# Fitting a nanobody to Coenzyme PQQ synthesis D

The site on Coenzyme PQQ synthesis D from Thermoanaerobacter poses a mixed chemical problem. A strand offers backbone hydrogen bonds, the neighboring helices offer hydrophobic side chains, and glutamates lie around both. A binder has to bury the oily surface without stranding the polar groups beside it.

Target sequence: MEYQIKKDVFIRHEKDLPGENVFIFGGSTEQMYQASKEVYEVIEGIKKGMTIEEIVTELSKVYTNSSEQEIFSGVQEVIKFLIEAGVVETK

Starting nanobody: QVQLVESVGGLVQPGDSLRLSCAASGPNANFAAYAWFRQVPGKEREFVSHIIRLGISNYADSVEGRFTISRDSAKRTVYLQMNTLAPEDTAAYYCAANYRSSPNPPRVDEIDSWGQGTLVTVSS

Folding the sequences together gives this model.
């Protein structure tokens, strides 16, 4: 399954802010979301054309305190959420 | 039996901060999303904030910039950091949880599990 970010969506990573410092807006819900660094990395993987399995593999290298299964479930949930929010779409 | 238990709230002064916590326990306590709602007597419960797994969050306009929702998956605990409290923030605060996430603020009738509520009073 291939995914992409919808063209009207804006994503800002405010590296100087602590905590959830990724801001997402321009989706179909007209909500602004605050997001974690993990979510930002999922989005960047989607932009690069990575599969869910590839994204999970990369996250597993960084977040070693979580099992690959837990990371996979989280990535699936994030992608589903972002599709429903009109941020991500299938190609 | 799944339970959500909020921390004790409190009586604070305008401008103060307060942190609420809510611990999920029991079988099937692996929720996809947590939320905070609040209720002033005589009014409906209103949405404050929600957060999903891996950390996407959304806030009611009235609290954005002052309140922060967070979660600790290992402890199955959600938090609400409330800064710059005002008398208008006086309410019973309820922890809420859902097995499925949604991009829109959840309606009260969509919540799978509720905590008992905890009172926060900001003096006037």
């Amino acid at each position: 399954m291939e995914y992409q970010i919808k063209k009207d969506v804006f994503i800002r990573h405010e590296k100087d802010l602590p905590g959830e410092n990724v801001f997402i807006f321009g989706g179909s819900t007209e909500q602004m979301y605050q997001a974690s660094k993990e979510v930002y990395e999922v989005i960047e993987g989607i932009k690069k054309g990575m599969t869910i399995e590839e994204i999970v593999t990369e996250l597993s290298k960084v977040y070693t305190n979580s099992s690959e299964q837990e990371i996979f479930s989280g990535v699936q949930e994030v992608i589903k959420f972002l599709i429903e929010a009109g941020v991500v779409e299938t190609k | 039996q799944v339970q959500l238990v909020e921390s004790v709230g409190g009586l604070v002064q305008p401008g103060d901060s307060l942190r609420l916590s809510c611990a999920a326990s029991g079988p099937n306590a692996n929720f996809a999303a947590y939320a905070w709602f609040r209720q002033v007597p005589g009014k409906e419960r209103e949405f404050v904030s929600h957060i999903i797994r891996l950390g996407i969050s959304n806030y009611a306009d009235s609290v954005e910039g002052r309140f922060t929702i967070s979660r600790d998956s290992a402890k199955r605990t959600v938090y609400l950091q409330m800064n710059t409290l005002a008398p208008e923030d006086t309410a019973a605060y309820y922890c809420a949880a859902n097995y499925r996430s949604s991009p829109n603020p959840p309606r009260v009738d969509e919540i799978d599990s509720w905590g008992q509520g905890t009172l926060v009073t900001v003096s006037s």

Every structure and effect described here comes from a computer model's assessment of the interface, with nothing measured. Numbering runs sequentially along each chain and follows no antibody scheme.

The nanobody starts with its CDR2 loop paired to the target's strand and resting against the helices, while CDR3 adds contacts alongside. Each design mutates the running best and is compared with it.

## Design 1: I to V at position 52

In CDR2, I52 packs against the target's F81. Shortening it to valine is predicted to destabilize the complex severely. No reliable pose emerges, and the starting design may depend on that extra carbon to cover the ring.

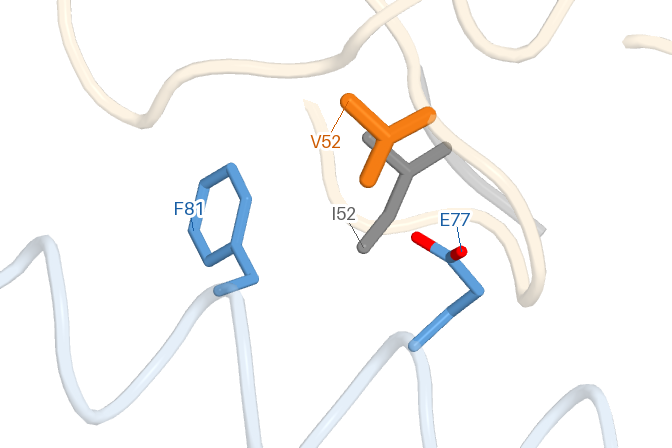
I to V at position 52 near target E77 and F81, with the old side chain gray, the new one orange and target residues blue. Only one of the repeated predictions is pictured each time, with dashes for its possible hydrogen bonds; the text goes by what most predictions agree on, which may be fewer bonds.

## Design 2: N to T at position 58, N to A at position 104

N58, in CDR2, hydrogen-bonds to target Q31 and packs on Y33, while N104, in CDR3, only grazes target T29. The pair leaves predicted binding about level. T58 packs against both Q31 and Y33, and A104 makes no steady contact. Packing may substitute for the hydrogen bond.

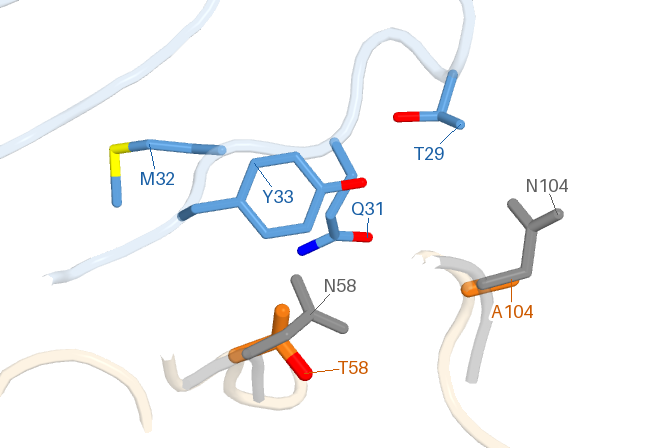
N to T at position 58 and N to A at position 104, with target T29, Q31, M32 and Y33.

## Design 3: S to D at position 101

S101 in CDR3 brushes the target's E77, F81 and E84. Aspartate here is predicted to diminish binding sharply. The model finds no dependable pose, plausibly because a carboxylate would be repelled by the two glutamates.

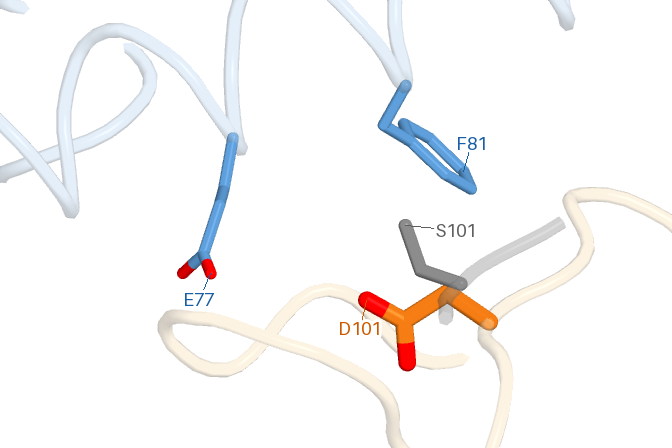
S to D at position 101, with target E77 and F81.

## Design 4: R to K at position 53

R53 in CDR2 lies against target E77 and forms a salt bridge with it. In silico, the lysine version performs much like the running best. K53 holds no steady contact, which suggests that this bridge is dispensable.

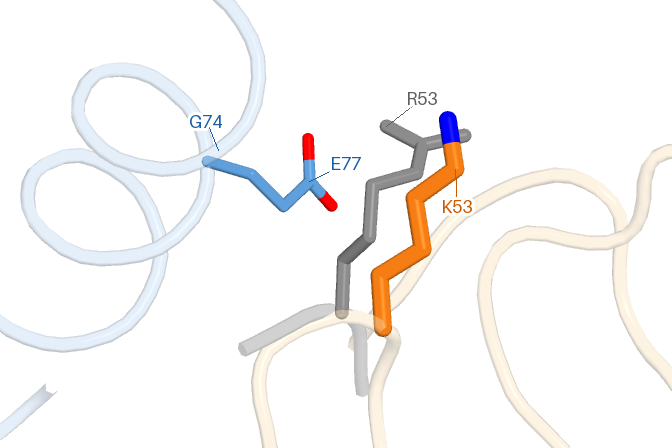
R to K at position 53, with target G74 and E77.

## Design 5: N to G at position 58

This mutation removes the side chain that meets target Q31 and Y33. The design underperforms in silico and yields no trustworthy pose. Glycine offers nothing to pack with, and it may also loosen CDR2.

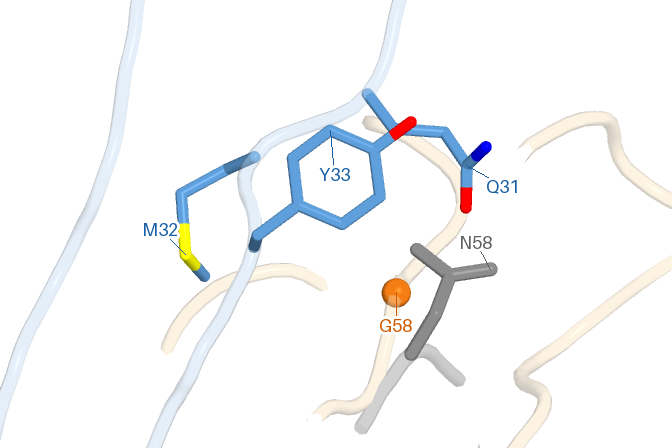
N to G at position 58, with target Q31, M32 and Y33.

## Design 6: I to F at position 52

An aromatic ring replaces the isoleucine that touches target F81. Predicted stability hardly moves. F52 reaches target E77 as well as F81, so there seems to be room for bulk but little reward for it.

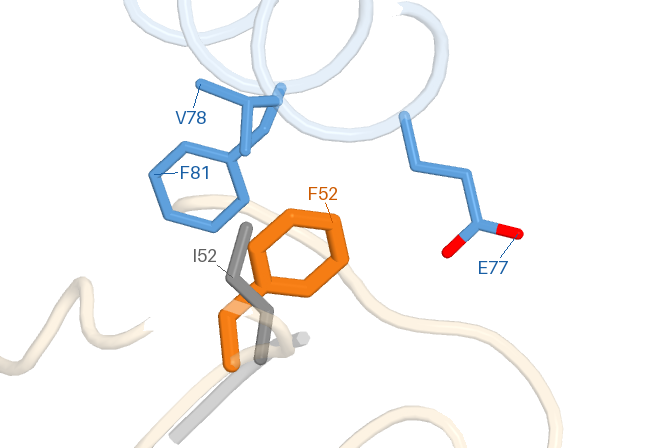
I to F at position 52, with target E77, V78 and F81.

## Design 7: S to G at position 101, P to V at position 105

Both sit in CDR3, where S101 skims target E77, F81 and E84, and P105 rests on target Q31. Together the mutations are predicted to destabilize the complex. The pose becomes uncertain. Gaining a glycine and losing a proline could each make the loop floppier, but their effects cannot be separated.

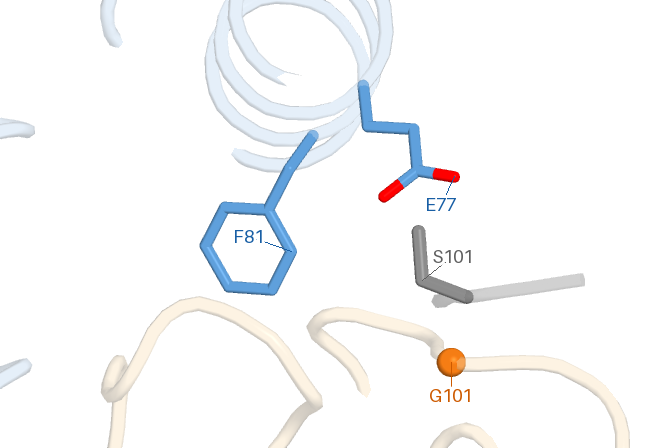
S to G at position 101, with target E77 and F81.

## Design 8: S to K at position 57, P to Y at position 103

S57 in CDR2 hydrogen-bonds to the backbone of target Q34 through both its backbone and its side chain. P103 in CDR3 nestles among target T29, F81, E84 and A85, and its backbone bonds to Y33. This design underperforms badly in silico, with no convincing pose. Lysine lacks serine's hydroxyl and tyrosine may overfill proline's niche, so either could be responsible.

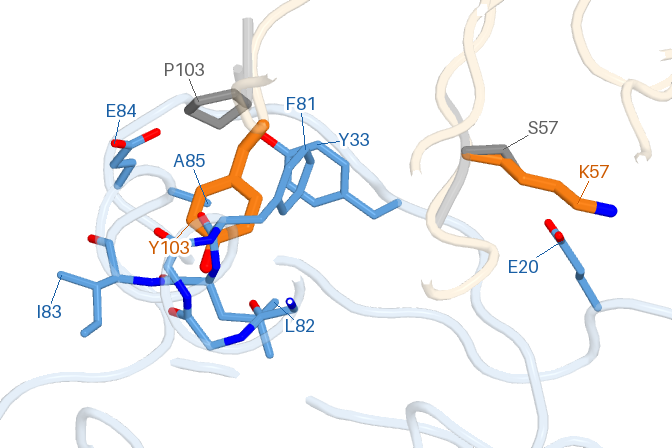
P to Y at position 103 and S to K at position 57, laid onto the earlier pose, with target residues including E20, Y33, F81, E84 and A85.

## Design 9: I to P at position 56, R to L at position 100

I56 in CDR2 sits among the target's Y33, V39, V78, F81 and L82. R100 in CDR3 lies near a like charge, target K80. Predicted binding is roughly unchanged, but the nanobody docks differently. P56 has no steady contact, and L100 packs on target N21, Q34 and A35. The tie therefore says little about whether the original pose could spare I56.

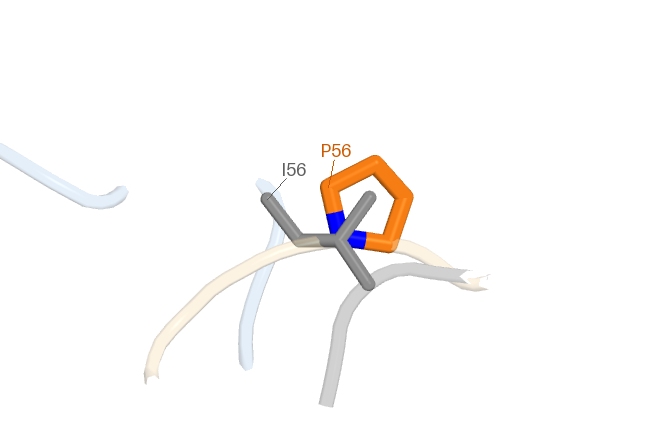
I to P at position 56, with the old binder laid onto the new pose and no target residue close enough to draw.

## Design 10: G to N at position 55, S to T at position 57

These CDR2 residues pair with the target's backbone, G55 at S36 and S57 at Q34. The mutations are predicted to diminish binding steeply, and no pose is well supported. Threonine's extra methyl might crowd the pairing, or asparagine might disturb the turn.

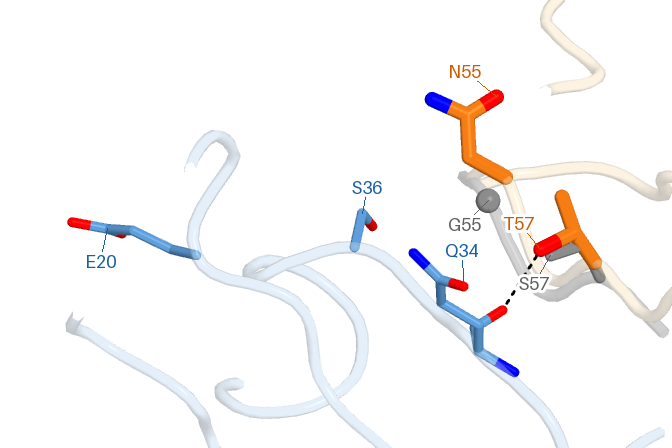
G to N at position 55 and S to T at position 57, with target E20, Q34 and S36.

## Design 11: N to Q at position 104

N104 makes only glancing contact with target T29. Lengthening it is essentially neutral in silico. Q104 does pack on T29, but this peripheral contact seems to count for little.

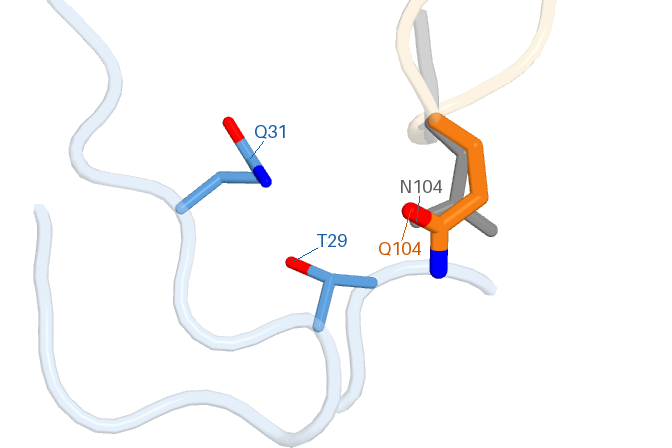
N to Q at position 104, with target T29 and Q31.

## Design 12: L to F at position 54

L54 in CDR2 packs on the target helix at G74, V75 and V78, and its backbone bonds to target S36. Phenylalanine is predicted to destabilize the complex. With no secure pose to inspect, a reasonable guess is that the ring is too large to fit against the helix.

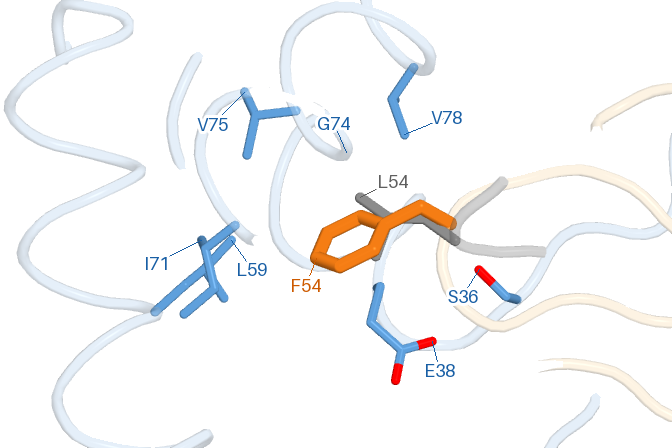
L to F at position 54, with target residues including S36, G74, V75 and V78.

## Design 13: I to V at position 52, N to L at position 58

I52 touches target F81, and N58 meets target Q31 and Y33. The combination outperforms the starting design in silico and becomes the running best.

V52 keeps the F81 contact, and L58 packs on Q31 without a hydrogen bond. The nanobody's L54 gains contact with target E77 but loses its bond to S36, and R53 stops packing on E77. Since V52 alone fared poorly, leucine evidently more than offsets it, perhaps by settling CDR2 through hydrophobic packing. Whether valine contributes anything is unknown.

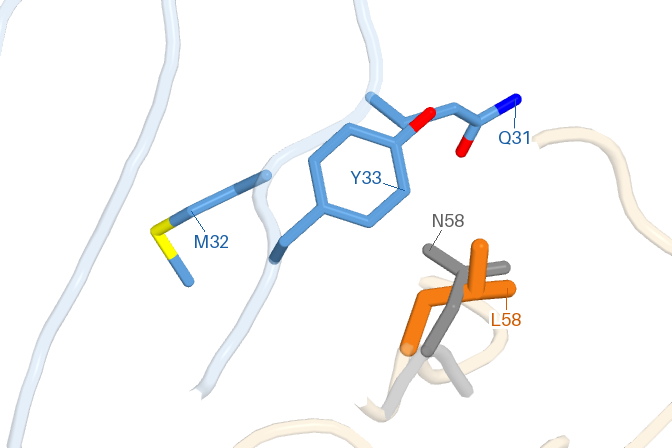
N to L at position 58, with target Q31, M32 and Y33.

## Design 14: S to H at position 57

In the running best, S57 bonds to target E20 as well as the Q34 backbone. Histidine is predicted to diminish binding. H57 retains those bonds and packs on both residues, but the nanobody loses G55's backbone bond to target S36 and framework E64's contact with target M32. The larger side chain may nudge its neighbors out of place.

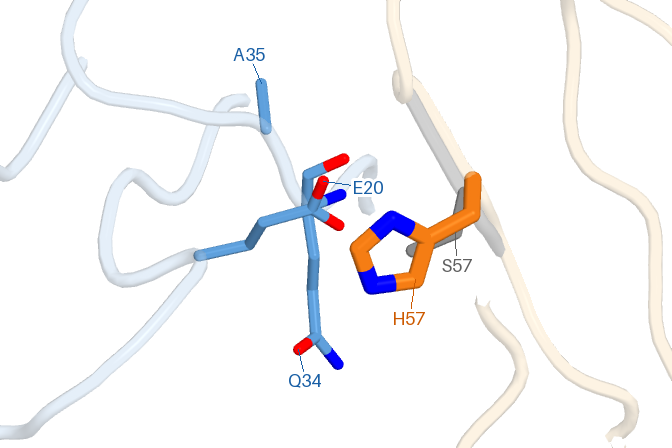
S to H at position 57, with target E20, Q34 and A35.

## Design 15: L to V at position 54

L54 now lies against target E77, V78 and F81. Valine is predicted to stabilize the complex, and this design becomes the running best. V54 keeps E77 and V78 while giving up F81. A compact side chain may let the loop sit more comfortably on the helix, consistent with phenylalanine's earlier setback.

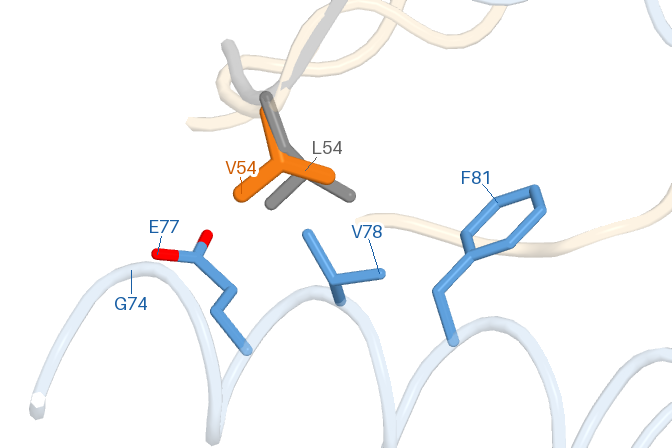
L to V at position 54, with target G74, E77, V78 and F81.

## Design 16: G to R at position 55, L to Y at position 58

G55 contributes only its backbone bond to target S36, and L58 at this stage packs on target Q31 and Y33. The two mutations are predicted to boost binding, and both carry forward into the running best.

R55 keeps the backbone bond, packs on target E20 and S36, and forms salt bridges with E20 and E38, while the nanobody's S57 loses its bond to E20. Y58 covers the same residues as leucine. Matching the acidic patch is an appealing explanation, though neither mutation is tested alone.

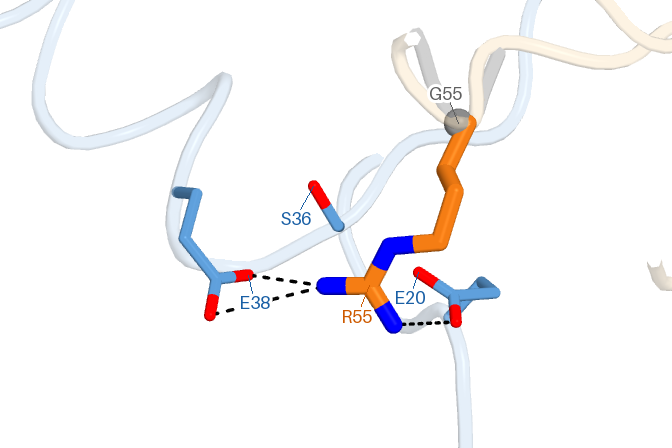
G to R at position 55, with target E20, S36 and E38.

## Design 17: I to K at position 56, S to T at position 57

I56 packs among target Y33, V39 and F81, and S57 bonds to the target's Q34 backbone. The result underperforms heavily in silico and has no credible pose. Burying lysine's charge in a hydrophobic pocket is likely to be costly, but threonine also appears in design 10 and may share the blame.

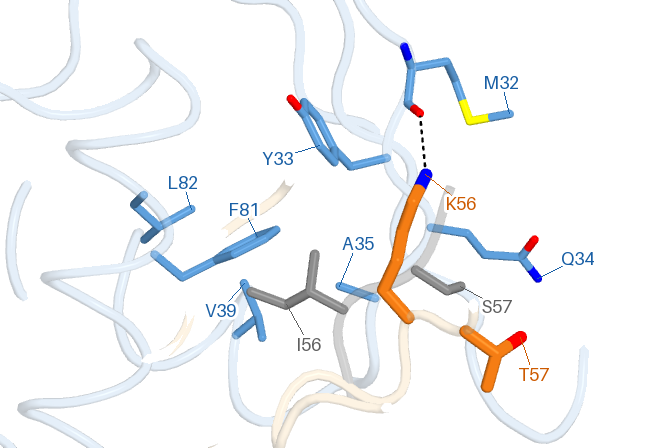
I to K at position 56 and S to T at position 57, with target residues including Y33, Q34, V39 and F81.

## The final nanobody

Design 16 is the best overall, with a confidently modelled interface, and it far outperforms the start in silico. It carries V52, V54, R55 and Y58, all in CDR2.

Final sequence: QVQLVESVGGLVQPGDSLRLSCAASGPNANFAAYAWFRQVPGKEREFVSHIVRVRISYYADSVEGRFTISRDSAKRTVYLQMNTLAPEDTAAYYCAANYRSSPNPPRVDEIDSWGQGTLVTVSS

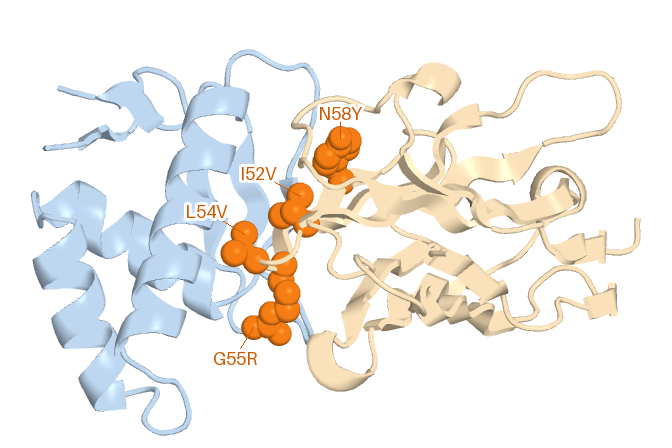
The final complex, with the target pale blue, the nanobody pale orange and side chains that differ from the start as orange spheres.

## What this target wants

The predictions favor a CDR2 that pairs with the target's backbone at Q34 and S36 through nanobody positions 57 and 55. Serine is the safest choice at 57, since every design replacing it loses ground, although only histidine is tested alone. Arginine at 55, paired with tyrosine at 58, suits the target's E20 and E38.

Around that pairing, the model prefers well-fitted hydrophobic side chains on the nanobody: compact valine at 54 against target V78, isoleucine at 56 among target Y33, V39 and F81, and leucine or tyrosine at 58 over target Q31 and Y33. Position 52 covers target F81, with valine succeeding only alongside those larger residues at 58. In CDR3, P103 makes broad contact and is worth keeping, while position 104 looks tolerant, as does the loss of R53's salt bridge in CDR2.

The predictions argue against phenylalanine at 54, glycine at 58 and negative charge at 101. Less certainly, because the mutations come in pairs, they also discourage a charge at 56, a bulky ring at 103 and added flexibility in CDR3.